Client: The target is an acyl carrier protein from Halomonadaceae, with this sequence: MNEIKSILINMFEMEEDSISENKTLEELGLDSISIVELQSGLEATLGLPSESLSLMSEMTLEDIENSIERLKNDK

The starting binder is an antibody Fv: VH: QVQLVQSGAEVKKPGASVKVSCKASGYTFTSYPMHWVRQAPGQGLEWMGYINPDSGLTKYAQNFQDRVTMTRDTSISTAYMELSRLRSDDTAVYYCARDKERQGTLVFDYWGQGTTVTVSS VL: DIVMSQSPSSLSASVGDRVTITCKSSQSLYRKRYNINLLAWYQQKPGKSPKLLIYWGNKLESGVPDRFSGSGSGTDFTLTISSLQPEDFATYYCQQPVNNVTFGQGTKLEIK

Co-folded model of the target and the binder:
């Protein structure tokens, strides 16, 4: 969770106060291309294989964390 | 070789429901969002929504929000689209289409062959 | 929703012609951070599924001939076929992939 928030702040220059775990990526102001950049950054930071996540605009930070946990548990 | 194979044609009466399947092969099913797009006879393409097969999370086009349900069965690499309360203007070919990237880019590189759904009294 | 409008609705052309098809969006599709436009083009032949030609404004999909190109920016986009081949007679759709999907109404390209 903190790593996801840190990436949002550093990559997209988001204000920490604007980041809520119950907002979707779209509500945070991301679109399909910025989600591509976010996913690449998360995969690199967390040591996940390239293209192993599948982020969507309707996902919240909690949904992303759950997807990360599923990847780790599936391997 | 990526392949999306859809279920066969359906004939339905108004008020019924239809459930179309899309079996994926040749790639990691859970890594790519699956979209549904329909095309009425002689008309253009209309996006209905997508499912992330990993999480089961969905996003539906506003016009279908009340009537569409998208699901998947990861054990058989199959996505489903169910449309309820059918009416005659739901007569169309229904396609499944794979998102081009493992991230949801909303651009579709592989399509199923289409499933014709006819709604008539 | 972002409205996509194509022109013309149909056109006739001969093998070897240069063909242009126009697409207009109700909102800018340009993304300055990435220097791309969120726009795709598809080809559909009768009775067949659509085929992706161009994505992100001007990126050619793998396996698509280089006679196809995408251009334009912001709200105005063009698909160009530099030398029309017999297999290019089809209907063409533009598409925005910002946060949902809308298609243009299509442009039917017919043999003259």
């Amino acid at each position: 969770m903190n790593e996801i928030k840190s990436i949002l702040i550093n990559m997209f220059e988001m204000e920490e106060d604007s980041i809520s775990e119950n907002k979707t990526l779209e509500e945070l102001g991301l679109d399909s291309i910025s989600i591509v950049e976010l996913q690449s950054g998360l995969e690199a930071t967390l040591g996940l294989p390239s293209e192993s996540l599948s982020l969507m605009s309707e996902m919240t930070l909690e949904d992303i964390e759950n997807s990360i946990e599923r990847l780790k548990n599936d391997k | 070789q990526v392949q999306l194979v859809q279920s066969g044609a359906e004939v339905k009466k108004p008020g019924a429901s239809v459930k179309v399947s899309c079996k994926a092969s040749g790639y990691t099913f859970t890594s790519y969002p699956m979209h549904w797009v329909r095309q009425a006879p002689g008309q253009g393409l209309e996006w209905m929504g997508y499912i992330n097969p990993d999480s089961g999370l969905t996003k539906y086009a506003q016009n279908f929000q009340d009537r569409v349900t998208m699901t998947r069965d990861t054990s058989i690499s199959t996505a489903y689209m169910e449309l309820s309360r059918l009416r005659s203007d739901d007569t169309a070919v229904y396609y499944c289409a794979r998102d081009k990237e493992r991230q949801g880019t909303l651009v579709f590189d592989y399509w199923g062959q289409g499933t014709t759904v006819t709604v008539s009294s | 929703d972002i409205v996509m409008s194509q022109s013309p609705s149909s056109l006739s052309a001969s093998v070897g012609d240069r063909v242009t098809i126009t697409c207009k969006s109700s909102q800018s599709l340009y993304r300055k951070r990435y220097n791309i436009n969120l726009l795709a083009w598809y080809q559909q032949k009768p009775g067949k599924s659509p085929k992706l030609l161009i994505y992100w404004g001007n990126k050619l999909e793998s396996g698509v001939p280089d006679r196809f190109s995408g251009s334009g920016s912001g709200t105005d986009f063009t698909l160009t076929i530099s030398s029309l081949q017999p297999e290019d007679f089809a209907t063409y759709y533009c598409q925005q992939p910002v946060n949902n999907v809308t298609f243009g109404q299509g442009t039917k390209l017919e043999i003259k």

Where does it sit?

Consultant: On an acidic stretch of helices and loops, with hydrophobic spots at target Ile33 and Met56. Numbering runs sequentially along each chain, without an antibody scheme. Every structure and binding outcome here is a computed prediction, not a measurement.

Client: Weaker or stronger: the binder with heavy p.Thr105Ala?

Consultant: Weaker, by prediction, so threonine stays. In CDR-H3 it grazes target Ser32 and Val36, while alanine reaches only Ser32. Even that light contact may help fill the interface.

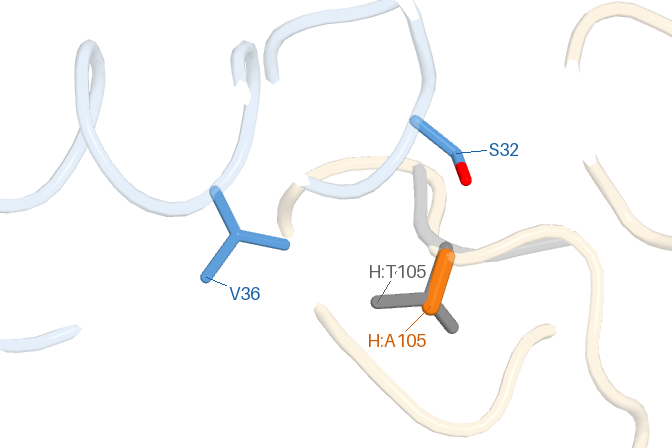
Heavy p.Thr105Ala near target Ser32 and Val36, with the old side chain gray, the new one orange and target residues blue. These views use one predicted model apiece and draw its polar contacts as dashes; the text counts only contacts that most of the models share.

Client: Should heavy p.Ser31Val go into the affinity-maturation round?

Consultant: It is optional; predicted binding seems unaffected, and serine stays. This CDR-H1 residue goes from brushing target Ser54 to hydrogen-bonding with it. The bond uses the binder's backbone, so valine's side chain probably adds little.

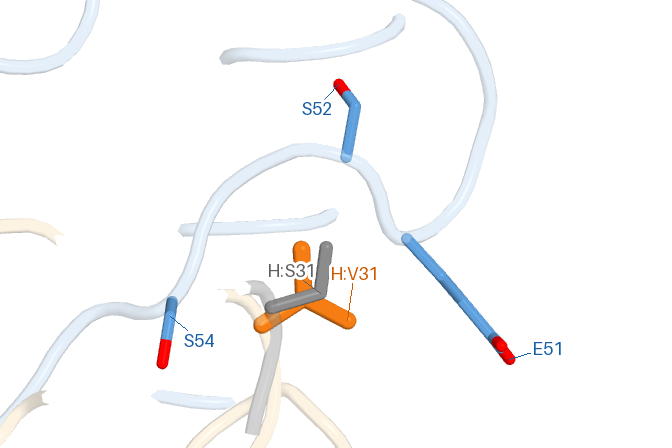
Heavy p.Ser31Val with target Glu51, Ser52 and Ser54.

Client: Should the variant combining heavy p.Ile51Ser and p.Asp54Phe bind worse than the best design so far?

Consultant: No, it is predicted to bind about the same, and neither CDR-H2 mutation is kept. Heavy position 51 has no stable target contact either way. Phenylalanine trades aspartate's salt bridge to target Arg70 for packing against Ser67, Arg70 and Leu71, and the backbones of heavy residues 54 and 55 bond to Arg70. Elsewhere, a salt bridge to target Glu58 and a hydrogen bond to Glu51 disappear, so gains and losses may cancel.

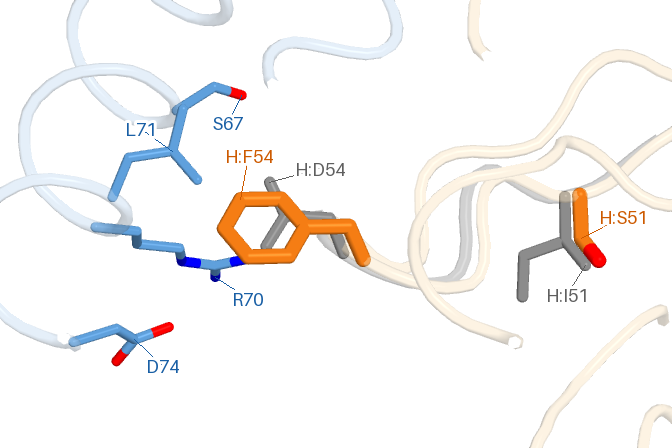
Heavy p.Asp54Phe and p.Ile51Ser with target Ser67, Arg70, Leu71 and Asp74.

Client: After light p.Asn99Asp, how well does this binder bind?

Consultant: Less well, the predictions suggest, so asparagine stays. In CDR-L3 it rests against target Glu26 and Asp31. The variant has no reliably placed complex, so repulsion between aspartate and those two acids is only an inference.

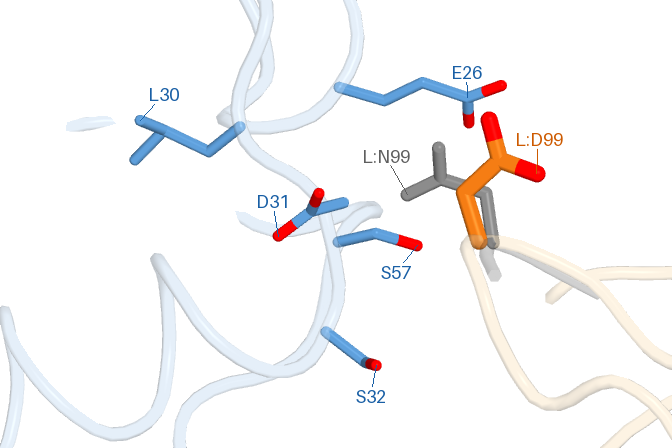
Light p.Asn99Asp with target Glu26, Asp31 and Ser32.

Client: Is binding weaker or stronger with light p.Ile36Phe?

Consultant: It is predicted to be weaker, and isoleucine remains. Both side chains at this CDR-L1 position lie against target Ile33, so the contacts don't explain the drop. The larger, flat ring may fit less comfortably.

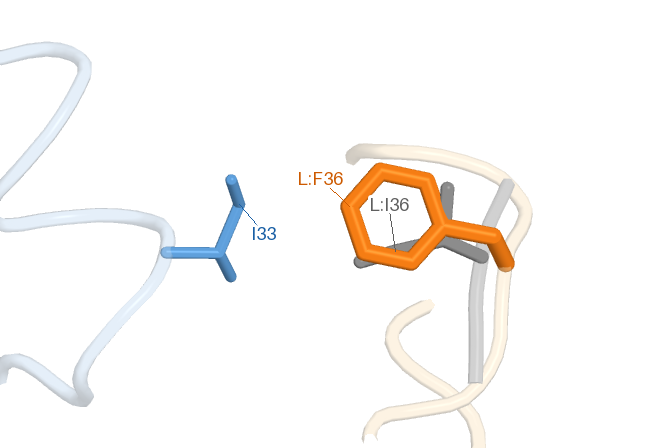
Light p.Ile36Phe with target Ile33.

Client: Does heavy p.Asp54Tyr belong in the maturation round?

Consultant: It is optional at this stage; modelled binding seems unchanged, and it is left out. Tyrosine gives up the salt bridge to target Arg70, but lies against that residue and hydrogen-bonds to target Asp74, apparently an even exchange.

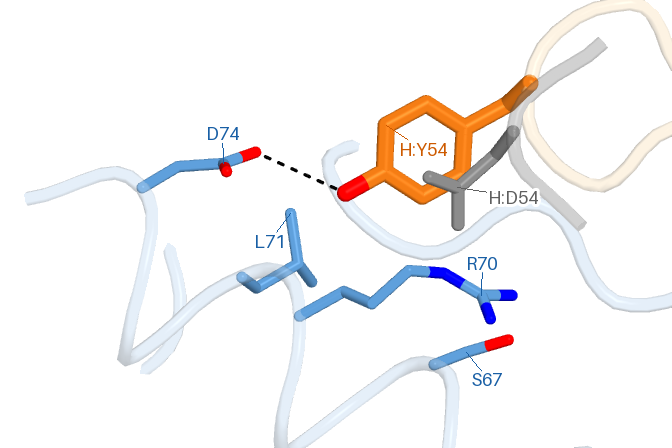
Heavy p.Asp54Tyr with target Ser67, Arg70, Leu71 and Asp74.

Client: Should heavy p.Asp54Phe alone bind worse than the best design so far?

Consultant: No, about the same is expected, so the starting design still stands. The ring meets target Ser67 and Arg70, its backbone bonds to Arg70, and light Asn99 gains a bond to the backbone of target Leu30. Lost salt bridges to target Arg70 and Glu58 may offset these gains.

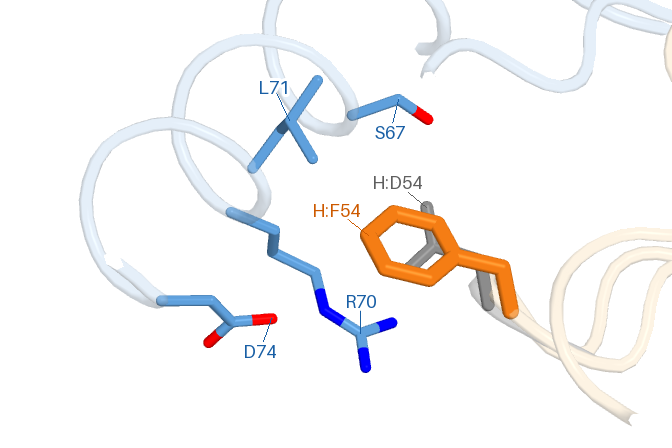
Heavy p.Asp54Phe with target Ser67, Arg70, Leu71 and Asp74.

Client: How well does it bind after heavy p.Ser55Gly?

Consultant: Probably better, by prediction, and this becomes the best design so far. Serine and glycine alike only skim target Arg70, but neighbouring heavy Asp54 gains a hydrogen bond to target Ser67. Glycine's backbone freedom may let CDR-H2 settle into a better position.

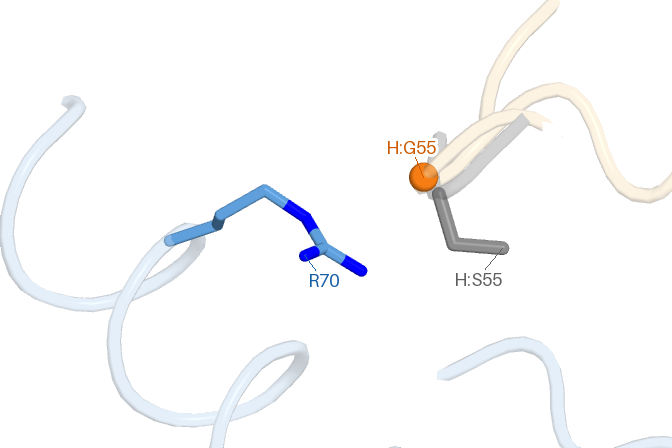
Heavy p.Ser55Gly with target Arg70.

Client: With that glycine carried forward, is heavy p.Ser31Asn weaker or stronger?

Consultant: Neither, as modelled, so serine stays. In this design it already bonds to target Ser54 through its own backbone, and asparagine does the same. That fits a contact largely indifferent to the side chain.

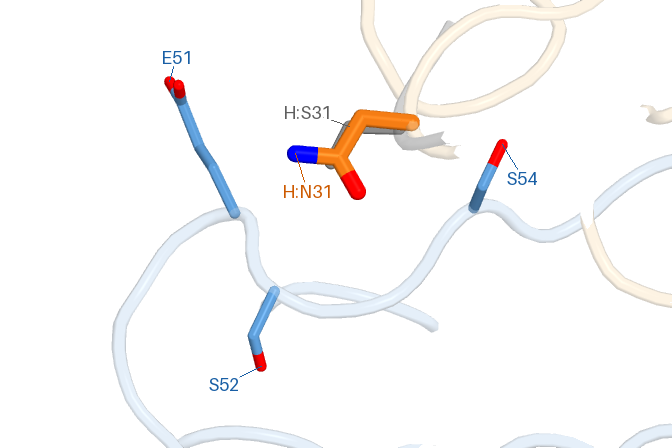
Heavy p.Ser31Asn with target Glu51, Ser52 and Ser54.

Client: Should light p.Arg31Gly go into the maturation round?

Consultant: No; it is predicted to undermine binding severely. This CDR-L1 arginine forms a salt bridge with target Asp31 and leans on target Ile33. Glycine has no side chain for either job, which is the likely cause, though the variant cannot be placed with confidence.

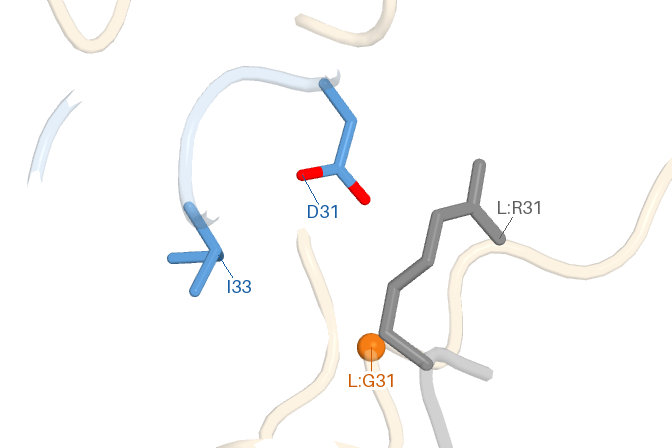
Light p.Arg31Gly with target Asp31 and Ile33.

Client: Should the heavy p.Tyr50Lys variant bind worse than the best design so far?

Consultant: No, it is expected to bind better, and it is kept alongside heavy Gly55. Lysine preserves this CDR-H2 position's packing against target Met56 and adds a salt bridge to Glu58. Heavy Leu57 shifts from target Asp63 to Met56 and Met59, while heavy Arg102 loses bonds to target Glu51 and Ser54. Lysine's hydrocarbon stem and charged tip plausibly suit a methionine beside an acid.

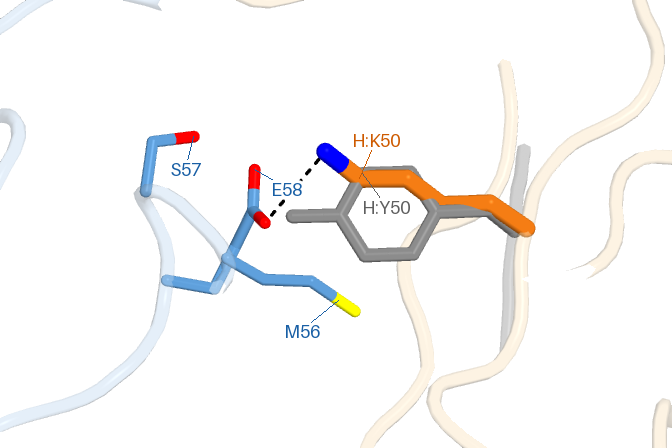
Heavy p.Tyr50Lys with target Met56, Ser57 and Glu58.

Client: After light p.Tyr34Arg, how well does it bind?

Consultant: Far less well, by prediction, so tyrosine stays. In CDR-L1 it covers target Ile33, Ser34 and Glu37 and hydrogen-bonds to Glu37. Arginine makes a salt bridge with Glu37 but loses Ser34. Nearby light arginines gain packing, while the heavy chain loses contacts with target Ser54, Met56 and Ser67. A matching charge apparently cannot replace the ring's fit.

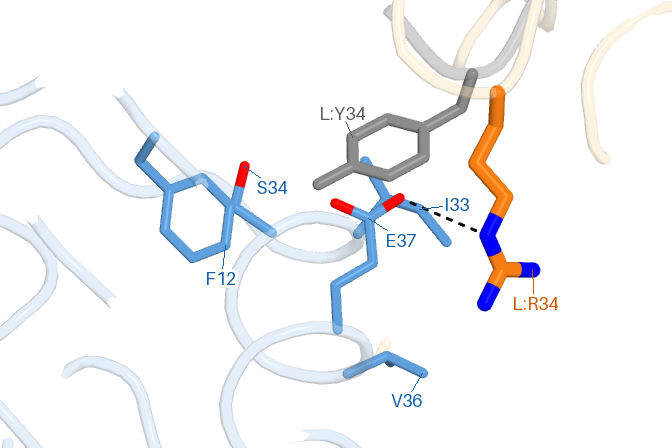
Light p.Tyr34Arg with target Ile33, Ser34 and Glu37.

Client: Weaker or stronger: light p.Arg33Gln?

Consultant: Much weaker in the predictions, and it is dropped. This CDR-L1 arginine bonds to the backbone of target Met11, lies against Phe12 and forms a salt bridge with Glu37. Shorter, neutral glutamine probably cannot do all three, though there is no dependable structure to show its contacts.

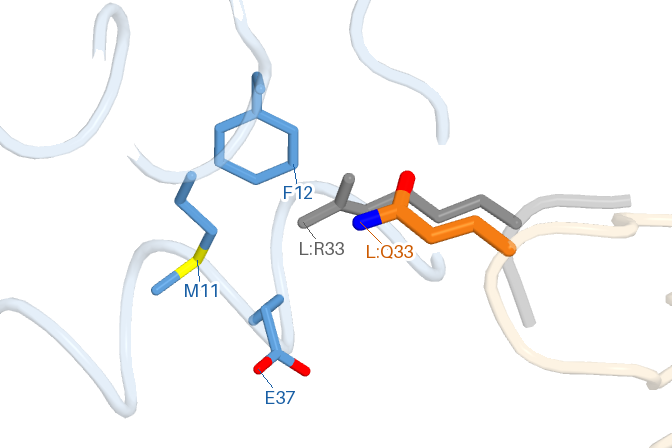
Light p.Arg33Gln with target Met11, Phe12 and Glu37.

Client: Should heavy p.Asp54Tyr go into the round when made on the current design?

Consultant: No; here it is predicted to damage binding badly. Aspartate now holds both target Ser67 and Arg70, and the tyrosine variant yields no trustworthy binding arrangement. The same mutation is neutral without heavy Gly55 and Lys50, so one or both may make the loop more dependent on aspartate.

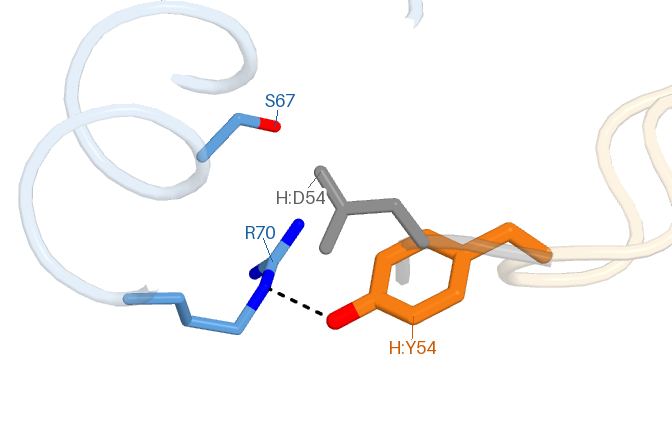
Heavy p.Asp54Tyr with target Ser67 and Arg70.

Client: Should light p.Tyr34Phe bind worse than the best design so far?

Consultant: Yes, far worse as computed, so tyrosine stays. Phenylalanine retains the packing against target Ile33, Ser34 and Glu37 but lacks the hydroxyl that bonds to Glu37. Heavy Leu57 also loses contact with target Met56. Together with the arginine variant, this suggests that both ring and hydroxyl matter.

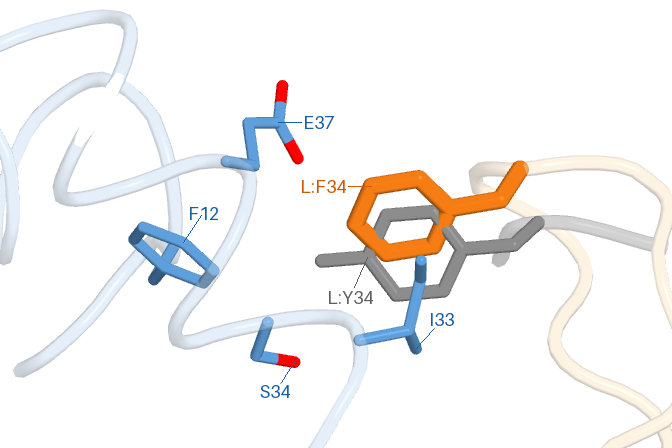
Light p.Tyr34Phe with target Ile33, Ser34 and Glu37.

Client: After heavy p.Leu57Ile with light p.Pro97Phe, how well does it bind?

Consultant: Better, the predictions suggest, and both are kept. In CDR-H2, leucine touches target Met56, Glu58 and Met59, whereas isoleucine rests against Asp63. In CDR-L3, phenylalanine keeps proline's backbone bond to target Ser32. Heavy Glu101 gains a bond to the backbone of target Leu55. These contacts don't clearly explain the gain, and neither mutation can be credited alone.

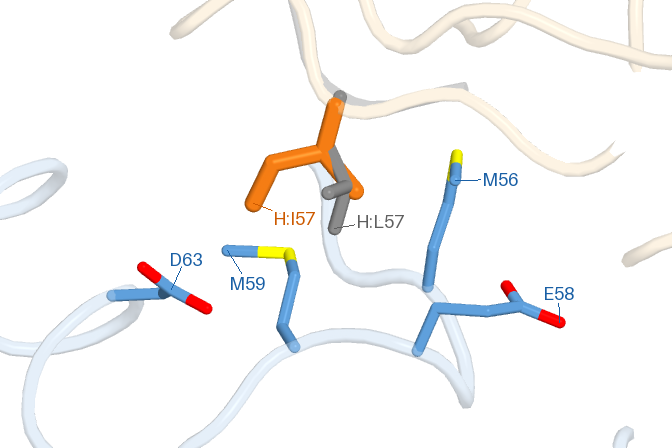
Heavy p.Leu57Ile with target Met56, Glu58, Met59 and Asp63.

Client: Which design is best overall?

Consultant: The one carrying heavy p.Tyr50Lys, p.Ser55Gly and p.Leu57Ile with light p.Pro97Phe. It is predicted to bind far better than the start, with a confidently modelled interface. Its sequence is: VH: QVQLVQSGAEVKKPGASVKVSCKASGYTFTSYPMHWVRQAPGQGLEWMGKINPDGGITKYAQNFQDRVTMTRDTSISTAYMELSRLRSDDTAVYYCARDKERQGTLVFDYWGQGTTVTVSS VL: DIVMSQSPSSLSASVGDRVTITCKSSQSLYRKRYNINLLAWYQQKPGKSPKLLIYWGNKLESGVPDRFSGSGSGTDFTLTISSLQPEDFATYYCQQFVNNVTFGQGTKLEIK

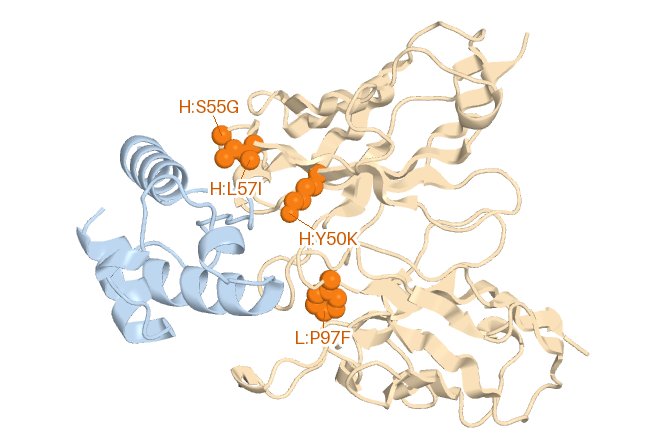
The final complex, with the target pale blue, the binder pale orange and side chains that differ from the start as orange spheres.

Client: What does this target want from a binder?

Consultant: The predictions favor well-placed positive charges against its acids: light Arg31 at target Asp31, light Arg33 at target Glu37, and heavy Lys50 at target Glu58, where it also lies against Met56. They favor tyrosine at light 34, with its ring and hydroxyl, and a hydrophobic surround for target Ile33 from light Ile36, Leu38 and Trp56. Target Ser32 is held by the CDR-L3 backbone and heavy Thr105 and Leu106. In CDR-H2, they favor heavy Asp54 beside Gly55, engaging target Ser67 and Arg70. Heavy Ile57 and light Phe97 are supported only as a pair, while heavy position 31 tolerates both replacements tried.

They disfavor removing either of those light arginines, replacing light Tyr34 even with a positive residue, putting an acid at light 99 or a bulky ring at light 36, and trimming heavy Thr105 to alanine. They also disfavor tyrosine at heavy 54 once its loop has changed, so a mutation that looks harmless in one design needs checking again in the next.